# Reshaping a nanobody's interface with a glycosyltransferase

The target is a glycosyltransferase from Micromonosporaceae, possibly a single domain of it. Its site centres on a helical stretch carrying L180, A181 and L184, bordered by charged residues including E161, R164, E177, D186 and E189.

Target sequence: RAPPAPPPAPAPPPPPPPPPPPPRPTTAKGDYALILGRINPGKGQDLGARLAQQVGVPLVLAGPVGPYHRPADLTAAGDEARQNPDVRFFLDEVAPHVDGDLVRWVGTVAGQERDDLLAGARATLFPLRWEEPGGTAVVESLALGTPVVATSRGCLPELIEHGRTGLLTKDEEELGELLLAASLLDPGECRREAAVRFTPAVMAREYVRLYDQVRRRVPARHLQPA

Starting nanobody: QVQLQESGGGLVQAGGSLRLSCAASEHTFSTYNLGWFRQAPGKEREFVAAINWSGDFAYYADSVKGRFTISRDNAKRTQYLQMSSLKPEDTAVYYCAAVAGRRGALRADQYDYWGQGTQVTVSS

Computed backbone of the complex, before any changes:
């Protein structure tokens, strides 16, 4: 683990940078949806898999199940793996939908493979069950030209412009239809909005805001959800 | 330059049906995402439906879902909005719209080409 860096200083006016190199997807858009992240109940991979099956949209699940980063590792682990609650969630609630055809679990991805998977998805799906403060995967998806389909929770309504860079709903049963509707969104607008809205200065302020919410402790009954 | 012309509007009783048509002047019609919007007096123009350039997917506003169907016939350079189970709340001027494929199609400000509108009036 690298030593902790001091928090960045309040930003002086930065020089206007040249435009960043456009994040150029090396992968053509495919017809699959992507859930990227650790597999657990809060991220809703079971819901996502069920709804993708309902509407016939291929779904890729990328991320670890507990300590298992590859499907073969989980298979080899046998019954002892079920001591981990996320493994139980996967085996009991997600795996019944993972048929290796329409819904596939590919394990953990990193580097260029991860970027290609994001860039090639018709949409990333965030079927979140509870409030989560992070938005890094959302920003990365948009920067790579991939619209976001999600339950309208946490910071997502602030990061996503409904009808332009993604589709948000308070009714999770609509997520399948919204995966289909993502074909009416423009990957170029996703990239453009990400380049404008998620500059280093904007991301630094968002990071500070999230840090302040955590520091004010639990329970956060007197704080607005953000 | 794409020119769009709506037709098929009129007066209809609640529960009735009506089909709107939108003819286009451009032979490259098949490369456009297409939409319908409506505007009631004193209200903002609102999204009704859109269909992608390939014709394989359509999306509807919640208020019309299950009652309206958008379709396209590229050979005739025409899109249609089939309206069923009409309600007085559907009374509005209906506009067809088009934008080049791969552009977004769910918001009015994304569309480059608009028809002049056709009045639909649903009596109770």
């Amino acid at each position: 683990r690298a030593p902790p860096a001091p928090p960045p200083a309040p930003a002086p006016p930065p020089p206007p940078p040249p435009p960043p190199p456009p994040p150029r997807p090396t992968t053509a858009k495919g017809d699959y949806a992507l859930i990227l992240g650790r597999i657990n109940p809060g991220k809703g991979q079971d819901l996502g898999a069920r709804l993708a099956q309902q509407v016939g949209v291929p779904l890729v699940l990328a991320g670890p199940v507990g300590p298992y980063h590859r499907p073969a590792d989980l298979t080899a682990a046998g019954d002892e793996a079920r001591q981990n609650p996320d493994v139980r969630f996967f085996l009991d609630e997600v795996a019944p939908h993972v048929d290796g055809d329409l819904v596939r679990w590919v394990g953990t991805v990193a580097g260029q493979e991860r970027d290609d998977l994001l860039a090639g998805a018709r949409a990333t799906l965030f079927p979140l069950r509870w409030e989560e403060p992070g938005g890094t995967a959302v920003v990365e998806s948009l920067a790579l030209g991939t619209p976001v389909v999600a339950t309208s929770r946490g910071c997502l309504p602030e990061l996503i412009e409904h009808g332009r860079t993604g589709l948000l709903t308070k009714d999770e049963e609509e997520l399948g239809e919204l995966l289909l509707a993502a074909s009416l969104l423009d990957p170029g607008e996703c990239r453009r909005e990400a380049a404008v809205r998620f500059t280093p200065a904007v991301m630094a302020r968002e990071y500070v805001r999230l840090y302040d919410q955590v520091r004010r402790r639990v329970p956060a009954r007197h704080l607005q959800p953000a | 330059q794409v020119q769009l012309q709506e037709s098929g509007g009129g007066l209809v009783q609640a529960g009735g049906s009506l089909r709107l048509s939108c003819a286009a002047s451009e032979h490259t019609f098949s490369t456009y995402n297409l939409g319908w919007f409506r505007q009631a007096p004193g209200k903002e123009r609102e999204f009704v439906a859109a269909i992608n350039w390939s014709g394989d997917f359509a999306y509807y506003a919640d208020s019309v879902k299950g009652r309206f169907t958008i379709s396209r016939d590229n050979a005739k350079r025409t899109q249609y909005l089939q309206m069923s189970s009409l309600k007085p709340e559907d009374t509005a001027v209906y506009y067809c719209a088009a934008v080049a494929g791969r552009r977004g199609a769910l918001r009015a400000d994304q569309y480059d080409y608009w028809g002049q509108g056709t009045q639909v009036t649903v009596s109770s």

Residues are numbered sequentially along each chain, not by an antibody scheme. All structures and binding effects here are computed, not measured.

At the start, the binder's CDR2 residues F57 and Y59 lie against the helix, and framework K65 pairs with target E177. From CDR3, A105 makes a backbone hydrogen bond with target L184, L106 nestles beside it, and R107, D109 and Q110 engage the polar rim.

## Trial 1: positions 107 and 109

The edits are R to Y at position 107 and D to E at position 109. Binder R107 forms a salt bridge with target E161, hydrogen-bonds to the H162 backbone and rests against G163 and R164. Binder D109 pairs with R164.

This variant gives a large loss in predicted affinity against the starting design. It cannot be placed reliably, so its contacts are unknown. Tyrosine gives up a charge, and the longer glutamate may misplace one.

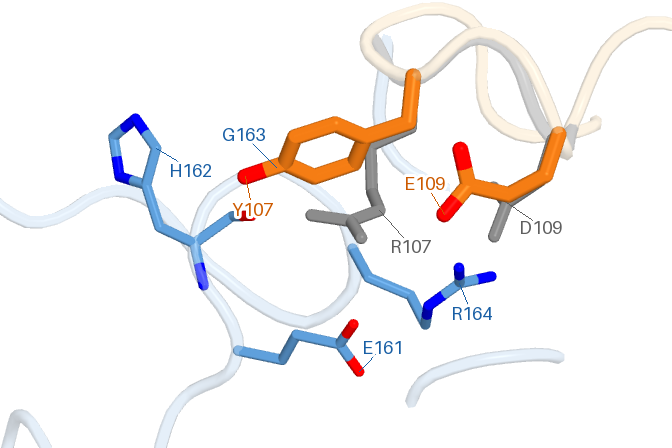
R107Y and D109E, overlaid on the earlier pose near target E161, H162, G163 and R164, with old side chains gray, new ones orange and target residues blue. Dashes in these pictures mark polar contacts in a single prediction; the text follows the consensus of the predictions, so the two can differ.

## Trial 2: positions 51 and 102

Next come I to S at position 51 and R to D at position 102. In CDR2, I51 grazes target L184; in CDR3, R102 grazes D186 and P187.

Introduced into the starting design, these edits produce a gain in predicted binding, and both are carried forward. The binder repositions, with S51 still brushing L184 and D102 lightly touching target R24, T26 and D186. An acid may suit the neighbourhood of R24, but such faint contacts explain little, and neither edit can be credited alone.

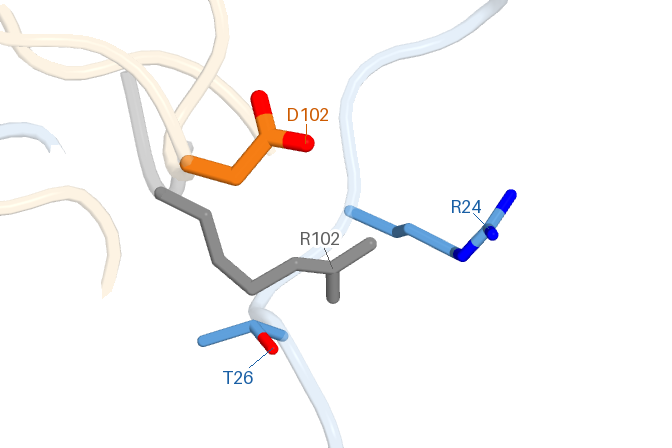
R102D near target R24 and T26, with the old binder overlaid on the new pose.

## Trial 3: positions 103 and 109

This trial changes R to A at position 103 and D to S at position 109. Each old residue makes a salt bridge, R103 with target D186 and D109 with target R164.

Predicted binding worsens greatly relative to the best design so far. A103 only skims L184, and S109 has no stable partner. The binder moves, losing Q110's hydrogen bond to target E189 while K65 gains a salt bridge with E174. That new pair apparently cannot replace those lost from CDR3.

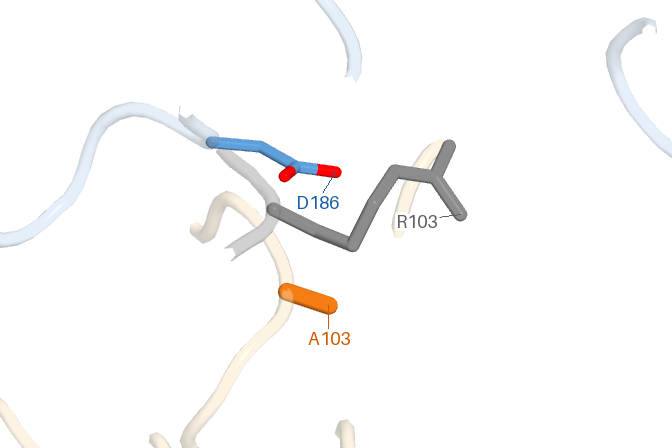
R103A beside target D186.

## Trial 4: positions 103 and 109

Consider R to N at position 103 and D to W at position 109, again replacing the partners of target D186 and R164.

Relative to the best design so far, predicted affinity is sharply lowered, and no dependable binding arrangement emerges. With small and bulky neutral replacements both faring poorly, the missing charges are a plausible common cause.

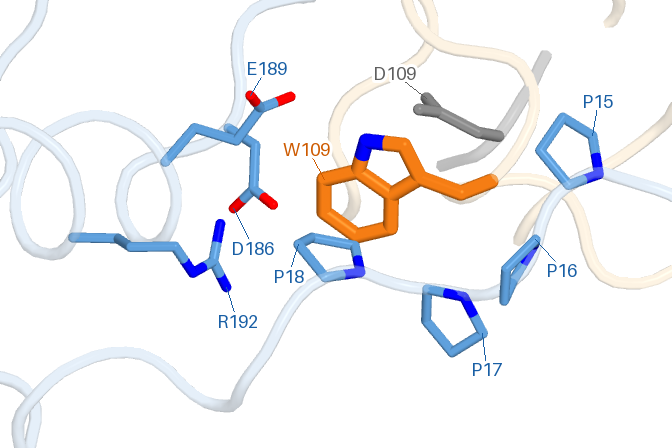
D109W with target P15 to P18, D186, E189 and R192.

## Trial 5: positions 106 and 112

Here the edits are L to G at position 106 and D to V at position 112. L106 sits against target G163 and L184, while D112 has no lasting contact.

Carrying them, the binder is predicted to interact far more weakly than the best design so far, and its placement is uncertain. Glycine probably leaves a nonpolar gap and loosens the loop, although V112 may also contribute.

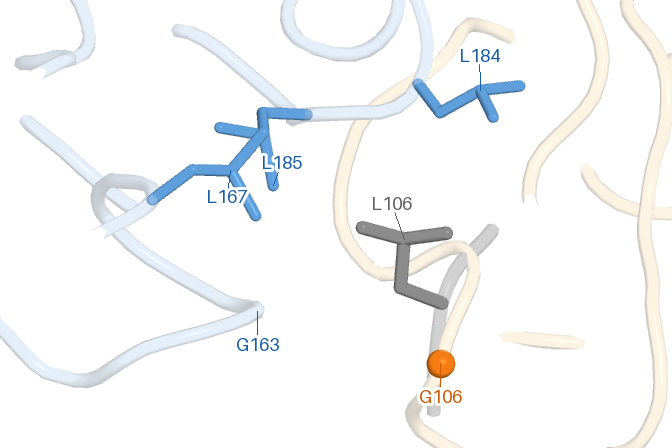
L106G, overlaid on the earlier pose, among target G163, L167, L184 and L185.

## Trial 6: positions 101 and 104

Two CDR3 glycines change, G to K at position 101 and G to V at position 104. G101 makes no consistent contact, and G104 lightly touches target L184, L185 and D186.

The variant shows a large loss in predicted affinity, with no trustworthy pose. Glycine permits tight approaches and backbone angles that other residues resist, so the loop may need it at one or both positions.

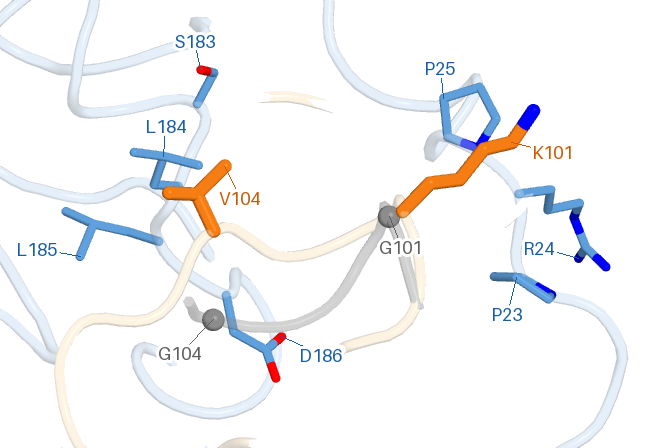
G104V and G101K, overlaid on the earlier pose, near target P23 to P25 and S183 to D186.

## Trial 7: positions 100 and 103

The edits are A to E at position 100 and R to S at position 103. A100 has no regular target partner, whereas R103 pairs with D186.

Introduced into the best design so far, they produce a steep loss in predicted binding. The binder shifts, E100 finds no partner, and S103 merely brushes L184 and D186. Losing the salt bridge is the likeliest cause, this time with D109 retained, though E100 could disturb the loop.

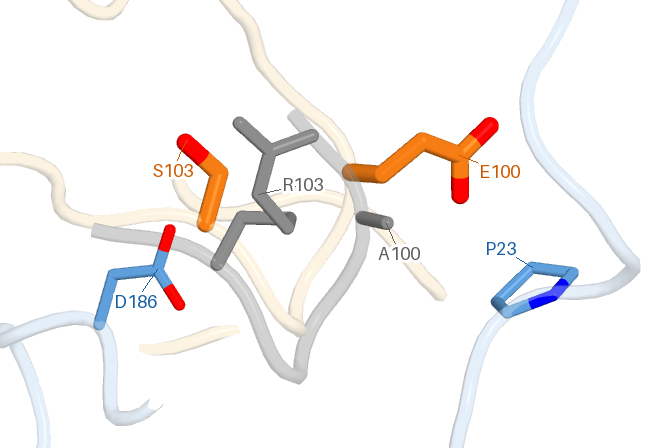
R103S and A100E with target P23 and D186.

## Trial 8: positions 102 and 104

This trial makes D to Y at position 102 and G to E at position 104. D102 skims target R24, T26 and D186, and G104 skims L184 through D186.

Binding is predicted to worsen greatly, and the complex cannot be modelled with confidence. Glutamate would bring bulk and a like charge near D186, but the tyrosine's share cannot be separated.

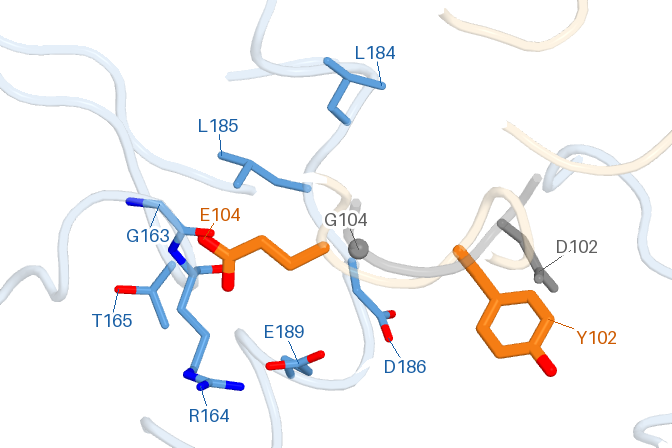
D102Y and G104E, overlaid on the earlier pose, near target G163 to T165, L184 to D186 and E189.

## Trial 9: positions 50 and 107

Consider A to V at position 50 and R to L at position 107. In CDR2, A50 only just reaches target L184. R107 pairs with E161 but also lies against G163 and the like-charged R164.

Relative to the best design so far, predicted affinity is raised, and both edits are kept. In the adjusted pose, V50 presses against L184, as does binder Y59. L107 gives up the salt bridge but keeps contact with G163 and R164. Fuller burial of L184 and relief of charge repulsion could each contribute.

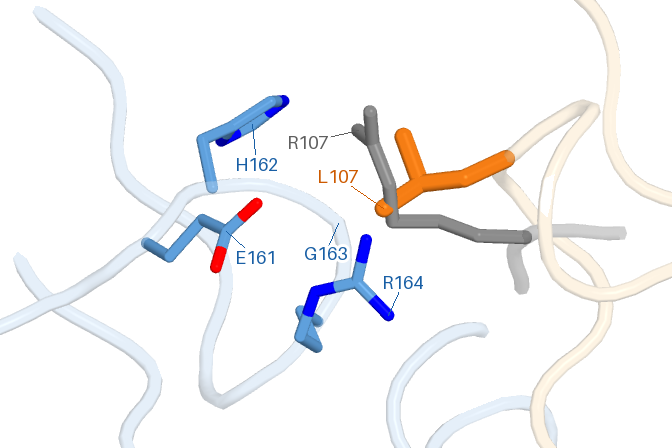
R107L beside target E161, H162, G163 and R164.

## Trial 10: positions 107 and 109

The edits are L to R at position 107 and D to R at position 109. L107 rests on target G163 and R164, and D109 pairs with R164.

Carrying both arginines, the binder forms a far weaker predicted interaction than the best design so far. R107 keeps the leucine's contacts, but both new charges lie near R164, suggesting repulsion. As the binder moves, Q110 loses its hydrogen bond to E189. New contacts, R109 with E189, K65 with E174 and L106 with L185, do not compensate.

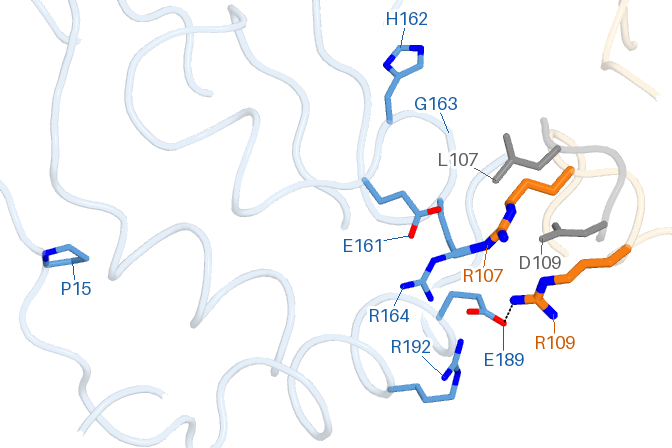
L107R and D109R with target P15, E161 to R164, E189 and R192.

## Trial 11: positions 109 and 111

Next are D to P at position 109 and Y to F at position 111. D109 is the salt-bridge partner of target R164; Y111 makes no persistent contact.

This variant gives a large loss in predicted affinity. Neither new residue engages the target. The displaced binder gains contact between L106 and target L185, but Y59 leaves E177, A105 loosens against L184, and Q110 releases E189. Proline removes the charge and constrains the backbone, which may explain the spreading disruption.

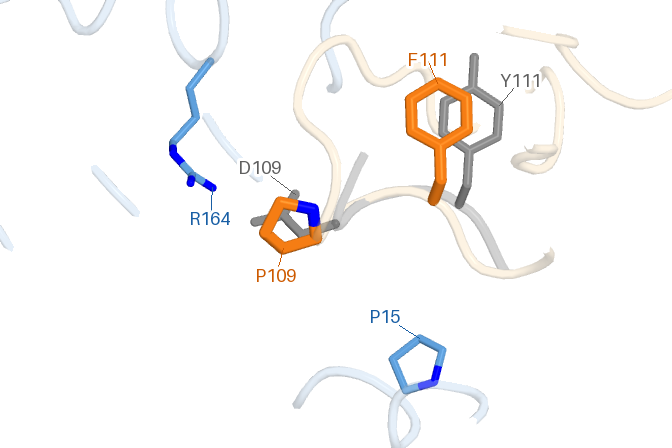
D109P and Y111F with target P15 and R164.

## Trial 12: positions 103 and 106

The edits are R to F at position 103 and L to M at position 106. R103 pairs with target D186, and L106 fits against G163 and L184.

Introduced into the best design so far, they produce a severe loss in predicted binding and leave the pose unresolved. Phenylalanine cannot pair with D186, which may suffice as an explanation, so methionine's suitability remains open.

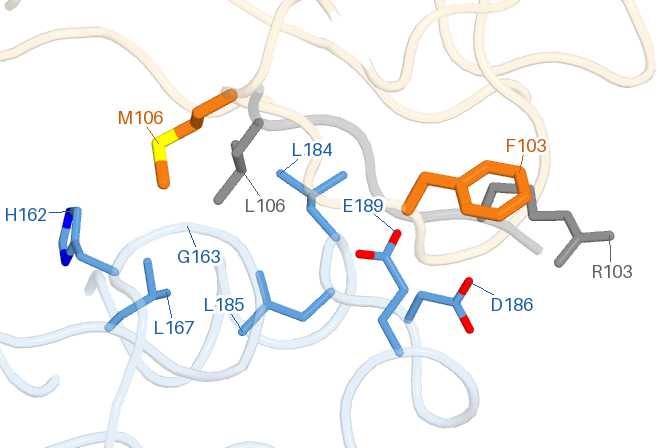
L106M and R103F, overlaid on the earlier pose, near target H162, G163, L167, L184 to D186 and E189.

## Trial 13: positions 50 and 111

Here V changes to P at position 50 and Y to L at position 111. V50 lies against target L184, and Y111 has no steady partner.

Predicted binding worsens, though less drastically than in the preceding trial. L111 stays unengaged, P50 only grazes L184, and in the altered pose Y59 and A105 also lose their close fit against it. Proline may distort the strand supporting this nonpolar cluster, though L111 could act indirectly.

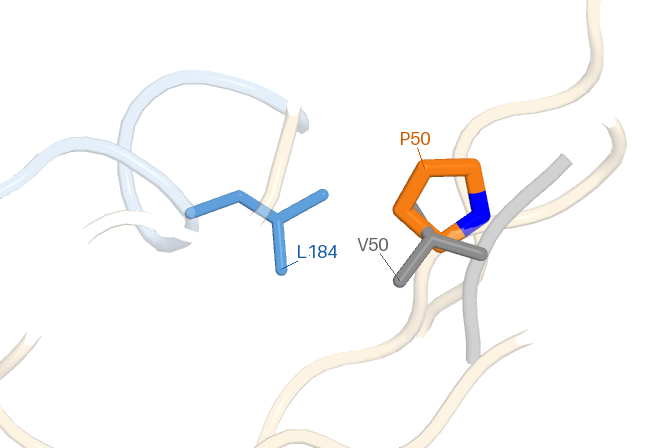
V50P beside target L184.

## Trial 14: positions 104 and 107

Consider G to S at position 104 and L to R at position 107. G104 brushes target L184, L185, D186 and E189, while L107 contacts G163 and R164.

Relative to the best design so far, predicted affinity is greatly lowered, with no reliable placement. Earlier designs hold a pose with R107, so suspicion falls on serine, which may crowd the glycine's position.

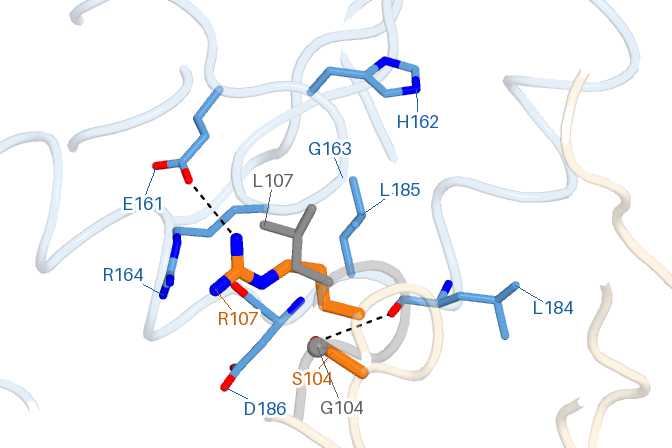
L107R and G104S, overlaid on the earlier pose, near target E161 to R164 and L184 to D186.

## What the target wants

The best design overall comes from trial 9. It carries A50V, I51S, R102D and R107L, has a confidently modelled interface, and is predicted to bind far better than the start.

Final nanobody: QVQLQESGGGLVQAGGSLRLSCAASEHTFSTYNLGWFRQAPGKEREFVAVSNWSGDFAYYADSVKGRFTISRDNAKRTQYLQMSSLKPEDTAVYYCAAVAGDRGALLADQYDYWGQGTQVTVSS

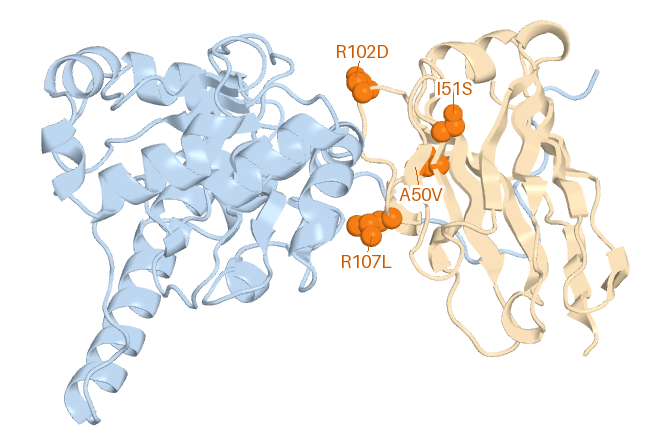
The final complex, with the target pale blue, the binder pale orange and side chains that differ from the start as orange spheres.

The predictions favor a nonpolar cluster around target L184, built from binder V50, F57, Y59, A105 and L106, with A105 adding a backbone hydrogen bond. They also favor leucine at position 107, against target G163 and R164. Around this core, they favor complementary polar pairs: binder R103 with D186, D109 with R164, Q110 with E189 and K65 with E177. S51 and D102 accompany a predicted gain without a clear structural role.

The predictions disfavor removing the charge at position 103 or 109, crowding positive charges around target R164, replacing G104, stripping the side chain from L106, and putting proline at position 50 or 109. Because every trial pairs two edits, these preferences are inferences, best supported at positions 103, 104 and 109, where several different replacements all accompany large predicted losses.